# Substitutions in a minibinder against a bacterial PPM-type phosphatase

A tryptophan on a surface loop was the most distinctive residue of the site on the target, a bacterial PPM-type phosphatase domain-containing protein. The binder was a 65-residue helical miniprotein.

Target sequence: MGVRWAAVTHPGRRRASNEDAFCARPDLGLFIVADGMGGHVAGEIASGLAVDTIEATVAAGDANPPDSSNCTLAERRLQAGFERASQAISEQTARQPRLRGMATTASAILIGADASAIAHVGDSRVYLWRDQLLQQLTHDHSWVAEQVTMGLLSPAEARQHPWRNVVTRALSASDPPQVELSPLTLQHADRLLISSDGLHGVISDERIAVVLGSAESLERMCQQLIDDANGAGGPDNITTLILEIDVP

Starting binder sequence: GFDELLPLLKRFFYFKSEEEFKHFLKHVDDESREFFEDLFKRQGYTDEQIEEIFSEMFYYNKKFN

Folding the sequences together gives this model.
Amino acid sequence: MGVRWAAVTHPGRRRASNEDAFCARPDLGLFIVADGMGGHVAGEIASGLAVDTIEATVAAGDANPPDSSNCTLAERRLQAGFERASQAISEQTARQPRLRGMATTASAILIGADASAIAHVGDSRVYLWRDQLLQQLTHDHSWVAEQVTMGLLSPAEARQHPWRNVVTRALSASDPPQVELSPLTLQHADRLLISSDGLHGVISDERIAVVLGSAESLERMCQQLIDDANGAGGPDNITTLILEIDVP
Amino acid sequence: GFDELLPLLKRFFYFKSEEEFKHFLKHVDDESREFFEDLFKRQGYTDEQIEEIFSEMFYYNKKFN
């Protein structure tokens, strides 16, 4: 199975710094986007620490032991990485109390020979482009998403709600993270997008689908999505990471 | 106070900036009160503590609007 990839990150038009981070390790099959939170430099530290710790955990071949959950090895490897990232954030805030409250989202894909997986905490997203259709594979861990699930907001109300940016799960110094794990079955010519909310907060799924379905290079697709988001005001940091799958 | 309100809400939510926290407070209303009341009761807060939290939230709601 072959993987081509590209990634672009940009601070946006209204932020002084970029608190997003990403990892692309095709040799490990590992791809991550993290959106840092906490103000000043704390968000940069949180997202960077999460990406580095997940990468190191996967590179070491560590995995959570099997349990009754029936999670695959790929899922257990990502879960171990996410748990270690939360521990690393906790240790850093203990050393530097000024970083208390720092947190990050993380959305990760691990591609393996037998099985692939997604691990996700927060409101970054993983999309699948397959057969001319775009599908969001992750569920947003946001206040509005929870209200939609409970039937208290419609999807349209959620998109316009003043609290649409309030996150309900993140990697932080708190108790072990509640990681959304799912198996991933890949097909030839699949395209996957991992993005921070600086993209989908201002760019519709329909526009994302048009770009991912284009004949452009992956790098040009990433840049086009960045330009679209900045053209719509660029209110937040924007990160796009695109994969294309080649199954022989 | 504001300095006490932010750490309390950060136990449940993650705000990307102080501006987003202020925006959050600007939009607290009666519907959101029902949600938070249920959340705080499940965490063991007394009715008096909950009322005090809402008094602070609505104070800042008015101050920022």

In the starting model, the binder's second and third helices gathered around this tryptophan, W163. A binder loop spanning F13 to K16 lay along target residues V166 to A170 and reached an acidic cluster formed by D35, D197 and D236.

All structures were predicted, and the effect of each substitution was computed from the modelled interface rather than measured. Each variant was made from, and compared with, the working design, meaning the best sequence up to that point.

(1) F36W enlarged a phenylalanine in binder helix 3 that rested against target W163. The variant underperformed in silico and was set aside. It could not be placed reliably on the target, so its contacts were unknown. The space beside W163 may suit a phenyl ring better than a bulkier indole.

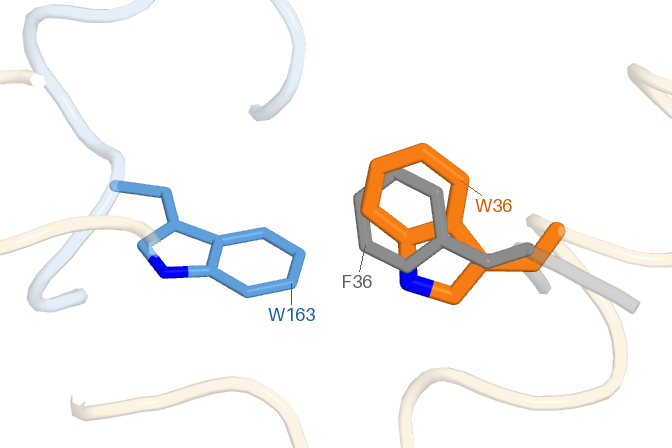
F36W beside target W163, with the old side chain in gray, the new one in orange and the target in blue. In every panel, a dashed line is a polar contact in that particular model; only those that persist from model to model count as bonds in the text.

(2) K16V replaced the binder loop lysine that formed salt bridges with target D35, D197 and D236 and lay against M37. The substitution was predicted to weaken binding greatly, and lysine was retained. No dependable binding geometry emerged. Valine is short and uncharged, so it probably left the acidic cluster without a positive partner.

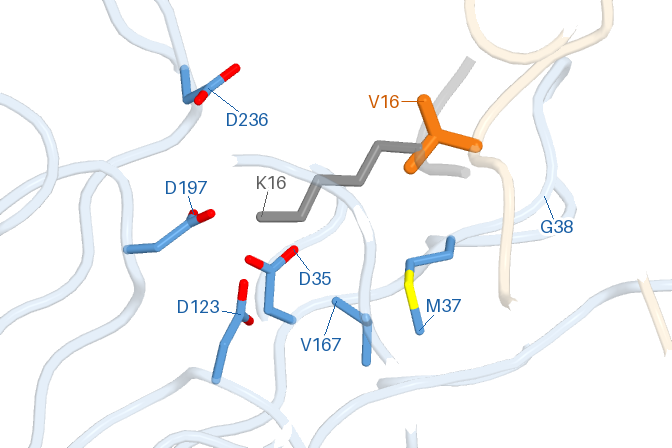
K16V among target D35, M37, D123, D197 and D236.

(3) F12M put a flexible side chain in place of a ring in binder helix 1 that only grazed target T168. The calculation disfavored it and left the binder's placement uncertain, so F12 stayed. Such a marginal contact did not explain the loss, although the ring may help support the adjoining binder loop.

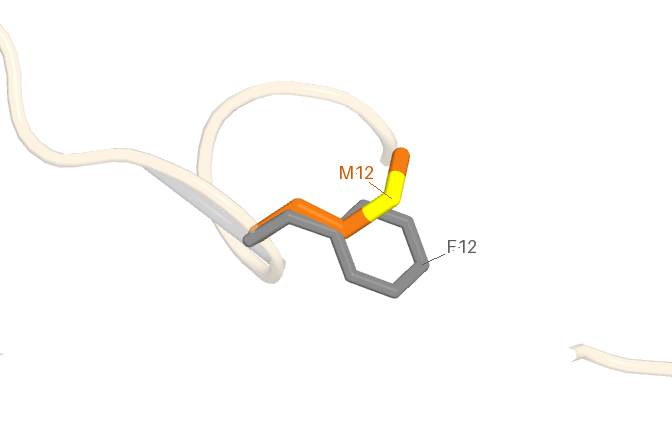
F12M, with no target residue near enough to be drawn.

(4) K16L exchanged the lysine facing target D35, D197, D236 and M37 for a hydrophobic residue longer than valine. This variant was predicted to bind far worse and was dropped. Its model gave no trustworthy contacts. Together with K16V, it suggested that nonpolar packing near M37 could not stand in for a positive charge among the aspartates.

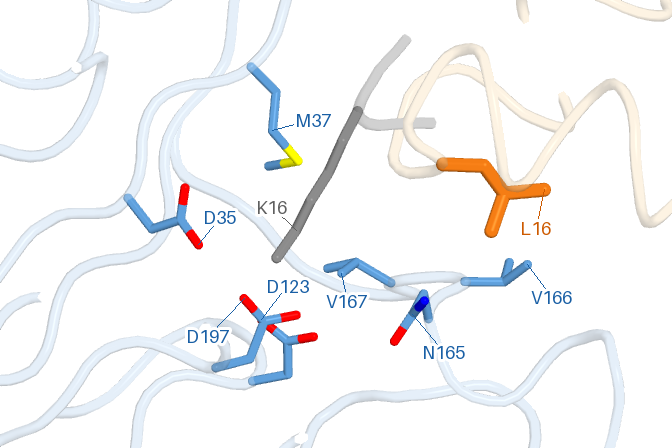
K16L, overlaid on the working design's pose, near target D35, M37, D123 and D197.

(5) Y14F removed the hydroxyl from a binder loop tyrosine nestled among target M37, A103, V167, T168, R169, A170 and S172. The tyrosine hydrogen-bonded to S172, and its backbone to that of V167. Predicted binding was essentially unchanged, and the working design kept Y14. Phenylalanine preserved the packing and the backbone bond but lost the bond to S172, implying that the ring mattered more than the hydroxyl.

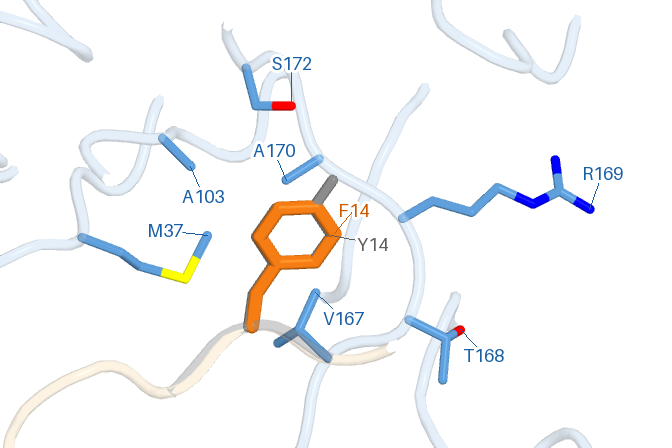
Y14F surrounded by target M37, A103, V167 to A170 and S172.

(6) Y14R introduced a long, positively charged side chain where the tyrosine ring sat between target M37, A103 and the V167 to A170 stretch. It underperformed by a wide margin in silico and was not kept. No well-defined complex was obtained. Since phenylalanine had been tolerated, the likely cause was the exchange of an aromatic ring for a charge that is costly to bury in a partly nonpolar pocket.

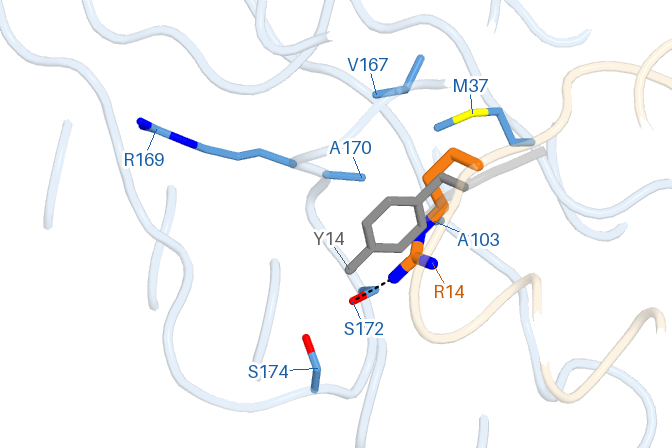
Y14R with target M37, A103, V167, R169, A170, S172 and S174.

(7) F15L placed a smaller, branched side chain at the binder loop position that leaned on target V166. The substitution was expected to hurt binding, so F15 remained. The model was too uncertain to show where leucine sat. Hydrophobicity alone seemed insufficient, perhaps because a broad ring covers V166 more fully.

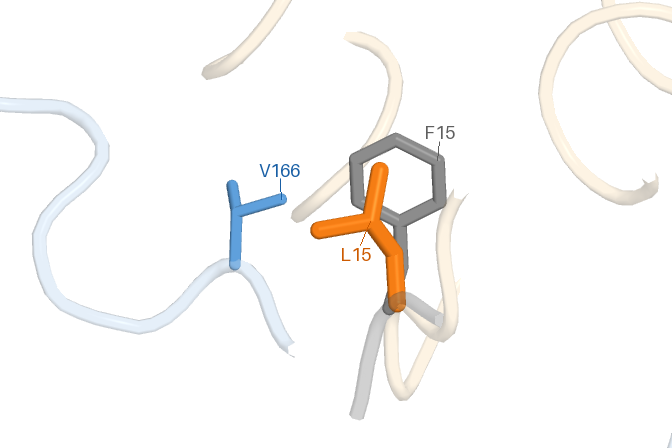
F15L next to target V166.

(8) F35Y added a hydroxyl to the ring in binder helix 3 that lay against target W143. The variant outperformed the working design in silico and replaced it. Y35 still packed against W143 and showed no new hydrogen bond, so the contacts did not account for the gain. A more polar ring may suit this position if its tip faces solvent.

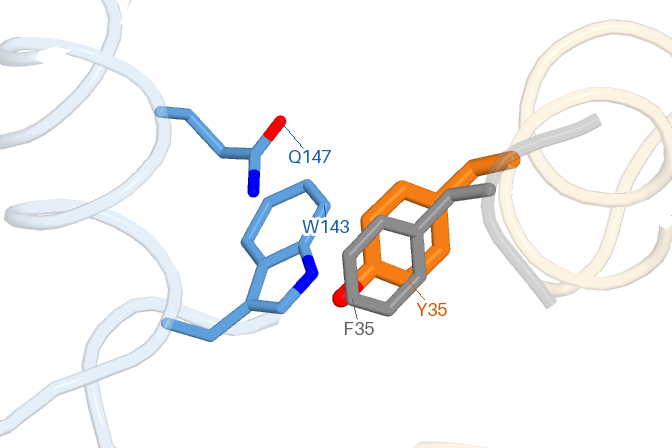
F35Y near target W143 and Q147.

(9) H23N altered a histidine in binder helix 2 that packed against target P162 and hydrogen-bonded to its backbone. The calculation had no clear preference, and H23 was retained. Asparagine kept the hydrogen bond but gave up the packing. Both side chains carry an NH donor, which may be what this position chiefly supplies. Elsewhere, binder K16 gained a salt bridge to target D123, with no net benefit to the variant.

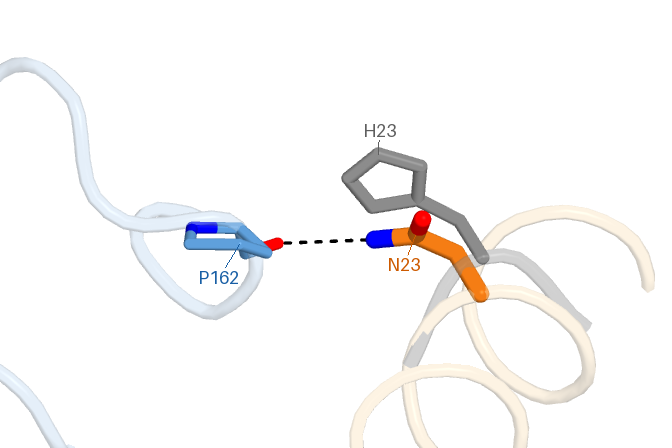
H23N beside target P162.

(10) F13W+E20Q+V28F changed three binder residues at once. Loop residue F13 had contacted target W143, V166 and T168, E20 in helix 2 had brushed N165, and loop residue V28 had rested on W163. The combination was strongly disfavored by the calculation, and none of it was carried forward. The binder found no reliable position on the target. Crowding by the larger residues at 13 or 28 was plausible, but no single substitution could be blamed.

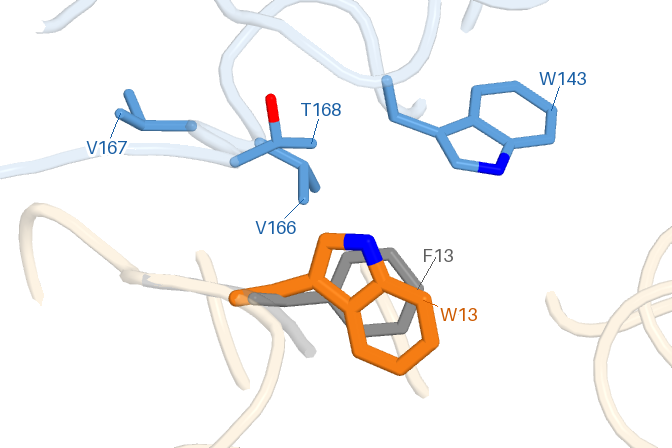
F13W, from the combined variant, with target W143, V166, V167 and T168.

(11) K10N shortened and neutralized a lysine in binder helix 1 that made only glancing contact with target G101. It was predicted to strengthen binding and joined F35Y in the working design. N10 had no persistent contact with the target, so no new interaction explained the result. Removing a positive charge from the neighborhood of target R100 was one possible reason.

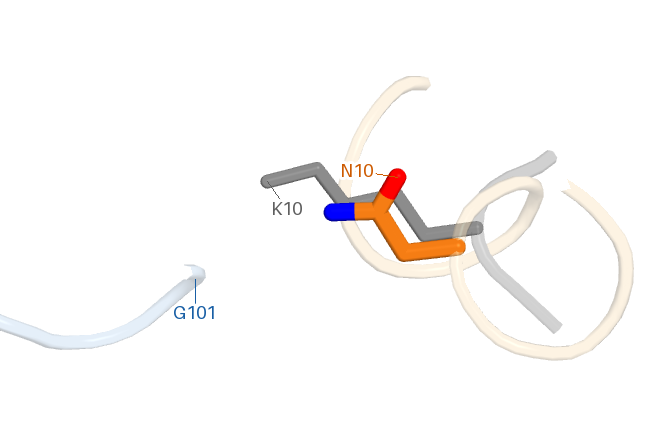
K10N near target G101.

(12) F54I swapped an aromatic residue for an aliphatic one in binder helix 4, at a position with no lasting target contact. The variant was predicted to bind better and became the working design. I54 also stayed clear of the target. Any effect was presumably indirect, perhaps through the packing of the binder's own helices.

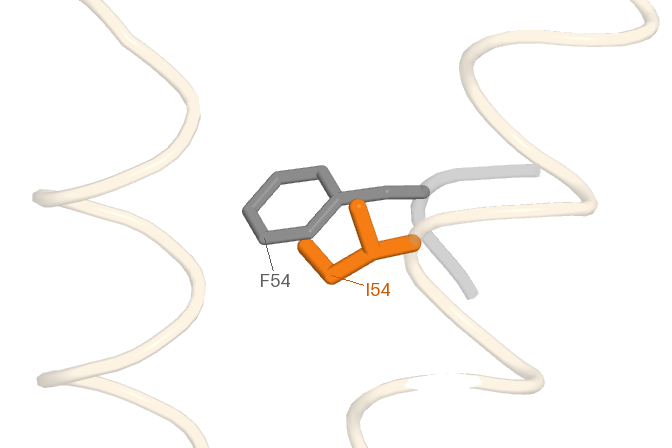
F54I, with no target residue within drawing range.

(13) F2L+P7D+Q43N combined two substitutions in binder helix 1 with one in helix 3. None of the original residues consistently touched the target. The set was favored by the calculation, and all three were carried forward. D7 lightly touched target R100, while L2 and N43 remained off the interface. An acid near that arginine, or a more regular helix without proline, could have helped, but the individual contributions were not separated.

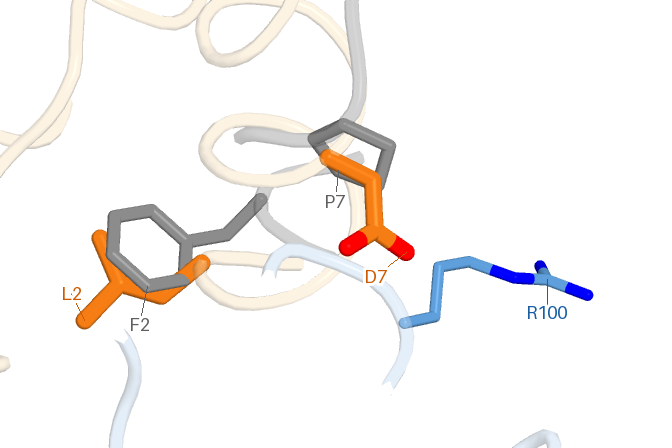
P7D and F2L, shown with target R100.

(14) F13M replaced a binder loop ring that, in the current working design, lay against target V166 and T168. The substitution was expected neither to help nor to hurt, and F13 stayed. Methionine kept the contact with V166 but not T168, while binder K16 picked up a salt bridge to target D123. A flexible hydrophobic residue reaching V166 appeared to be adequate here.

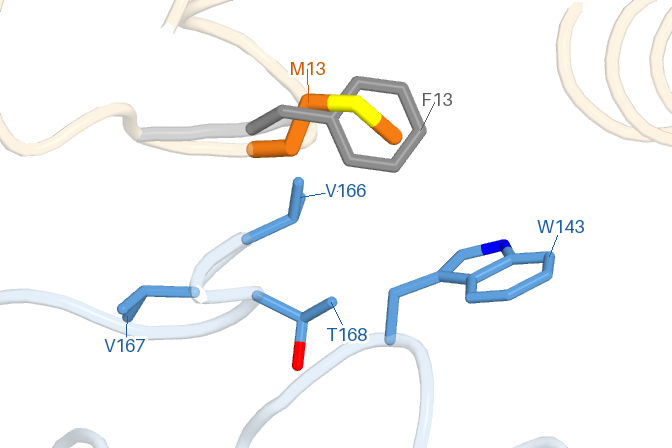
F13M with target W143, V166, V167 and T168.

(15) K16R substituted arginine for the binder lysine that paired with target D35, D197 and D236 and packed against M37 and D236. The variant performed about equally in silico, so lysine was kept. Arginine maintained those salt bridges and the M37 contact, lost the packing on D236 and added a bridge to D123. Set against valine and leucine, this pointed to a long, positively charged side chain as the requirement, with no evident reward for a further bridge.

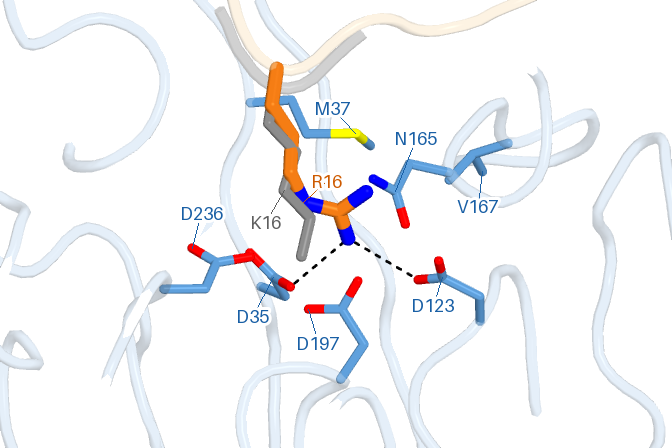
K16R among target D35, M37, D123, D197 and D236.

The best design overall was variant 13, which carried F2L+P7D+K10N+F35Y+Q43N+F54I. It was predicted to bind far better than the starting sequence, and its interface was modelled with confidence.

Final binder sequence: GLDELLDLLNRFFYFKSEEEFKHFLKHVDDESREYFEDLFKRNGYTDEQIEEIISEMFYYNKKFN

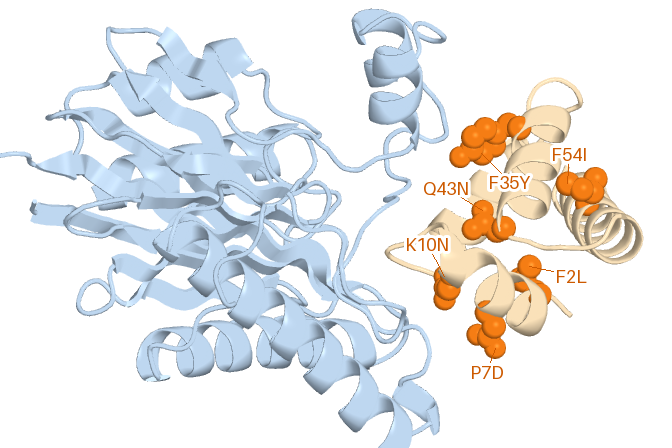
The final complex, with the target in pale blue, the binder in pale orange and side chains that differ from the start as orange spheres.

Against this target, the predictions favored a binder loop that delivered a positive charge and an aromatic ring. Position 16 called for lysine or arginine to meet target D35, D197 and D236. Position 14 called for tyrosine or phenylalanine in the pocket by target M37 and A103, with its backbone bonded to V167. Against target V166, phenylalanine was preferred to leucine at position 15, while position 13 accepted phenylalanine or methionine.

Outside that loop, the favored design surrounded target W163 with binder F24, H27, V28, S32 and F36, and set Y35 against target W143. Either histidine or asparagine at position 23 served to bond with the backbone of target P162. The other gains came from variants altered at the margin of the interface or away from it. The predictions argued most strongly against an aliphatic residue at 16, arginine at 14 and the combination F13W+E20Q+V28F, and also against enlarging F36 to tryptophan or trading the F12 ring for methionine.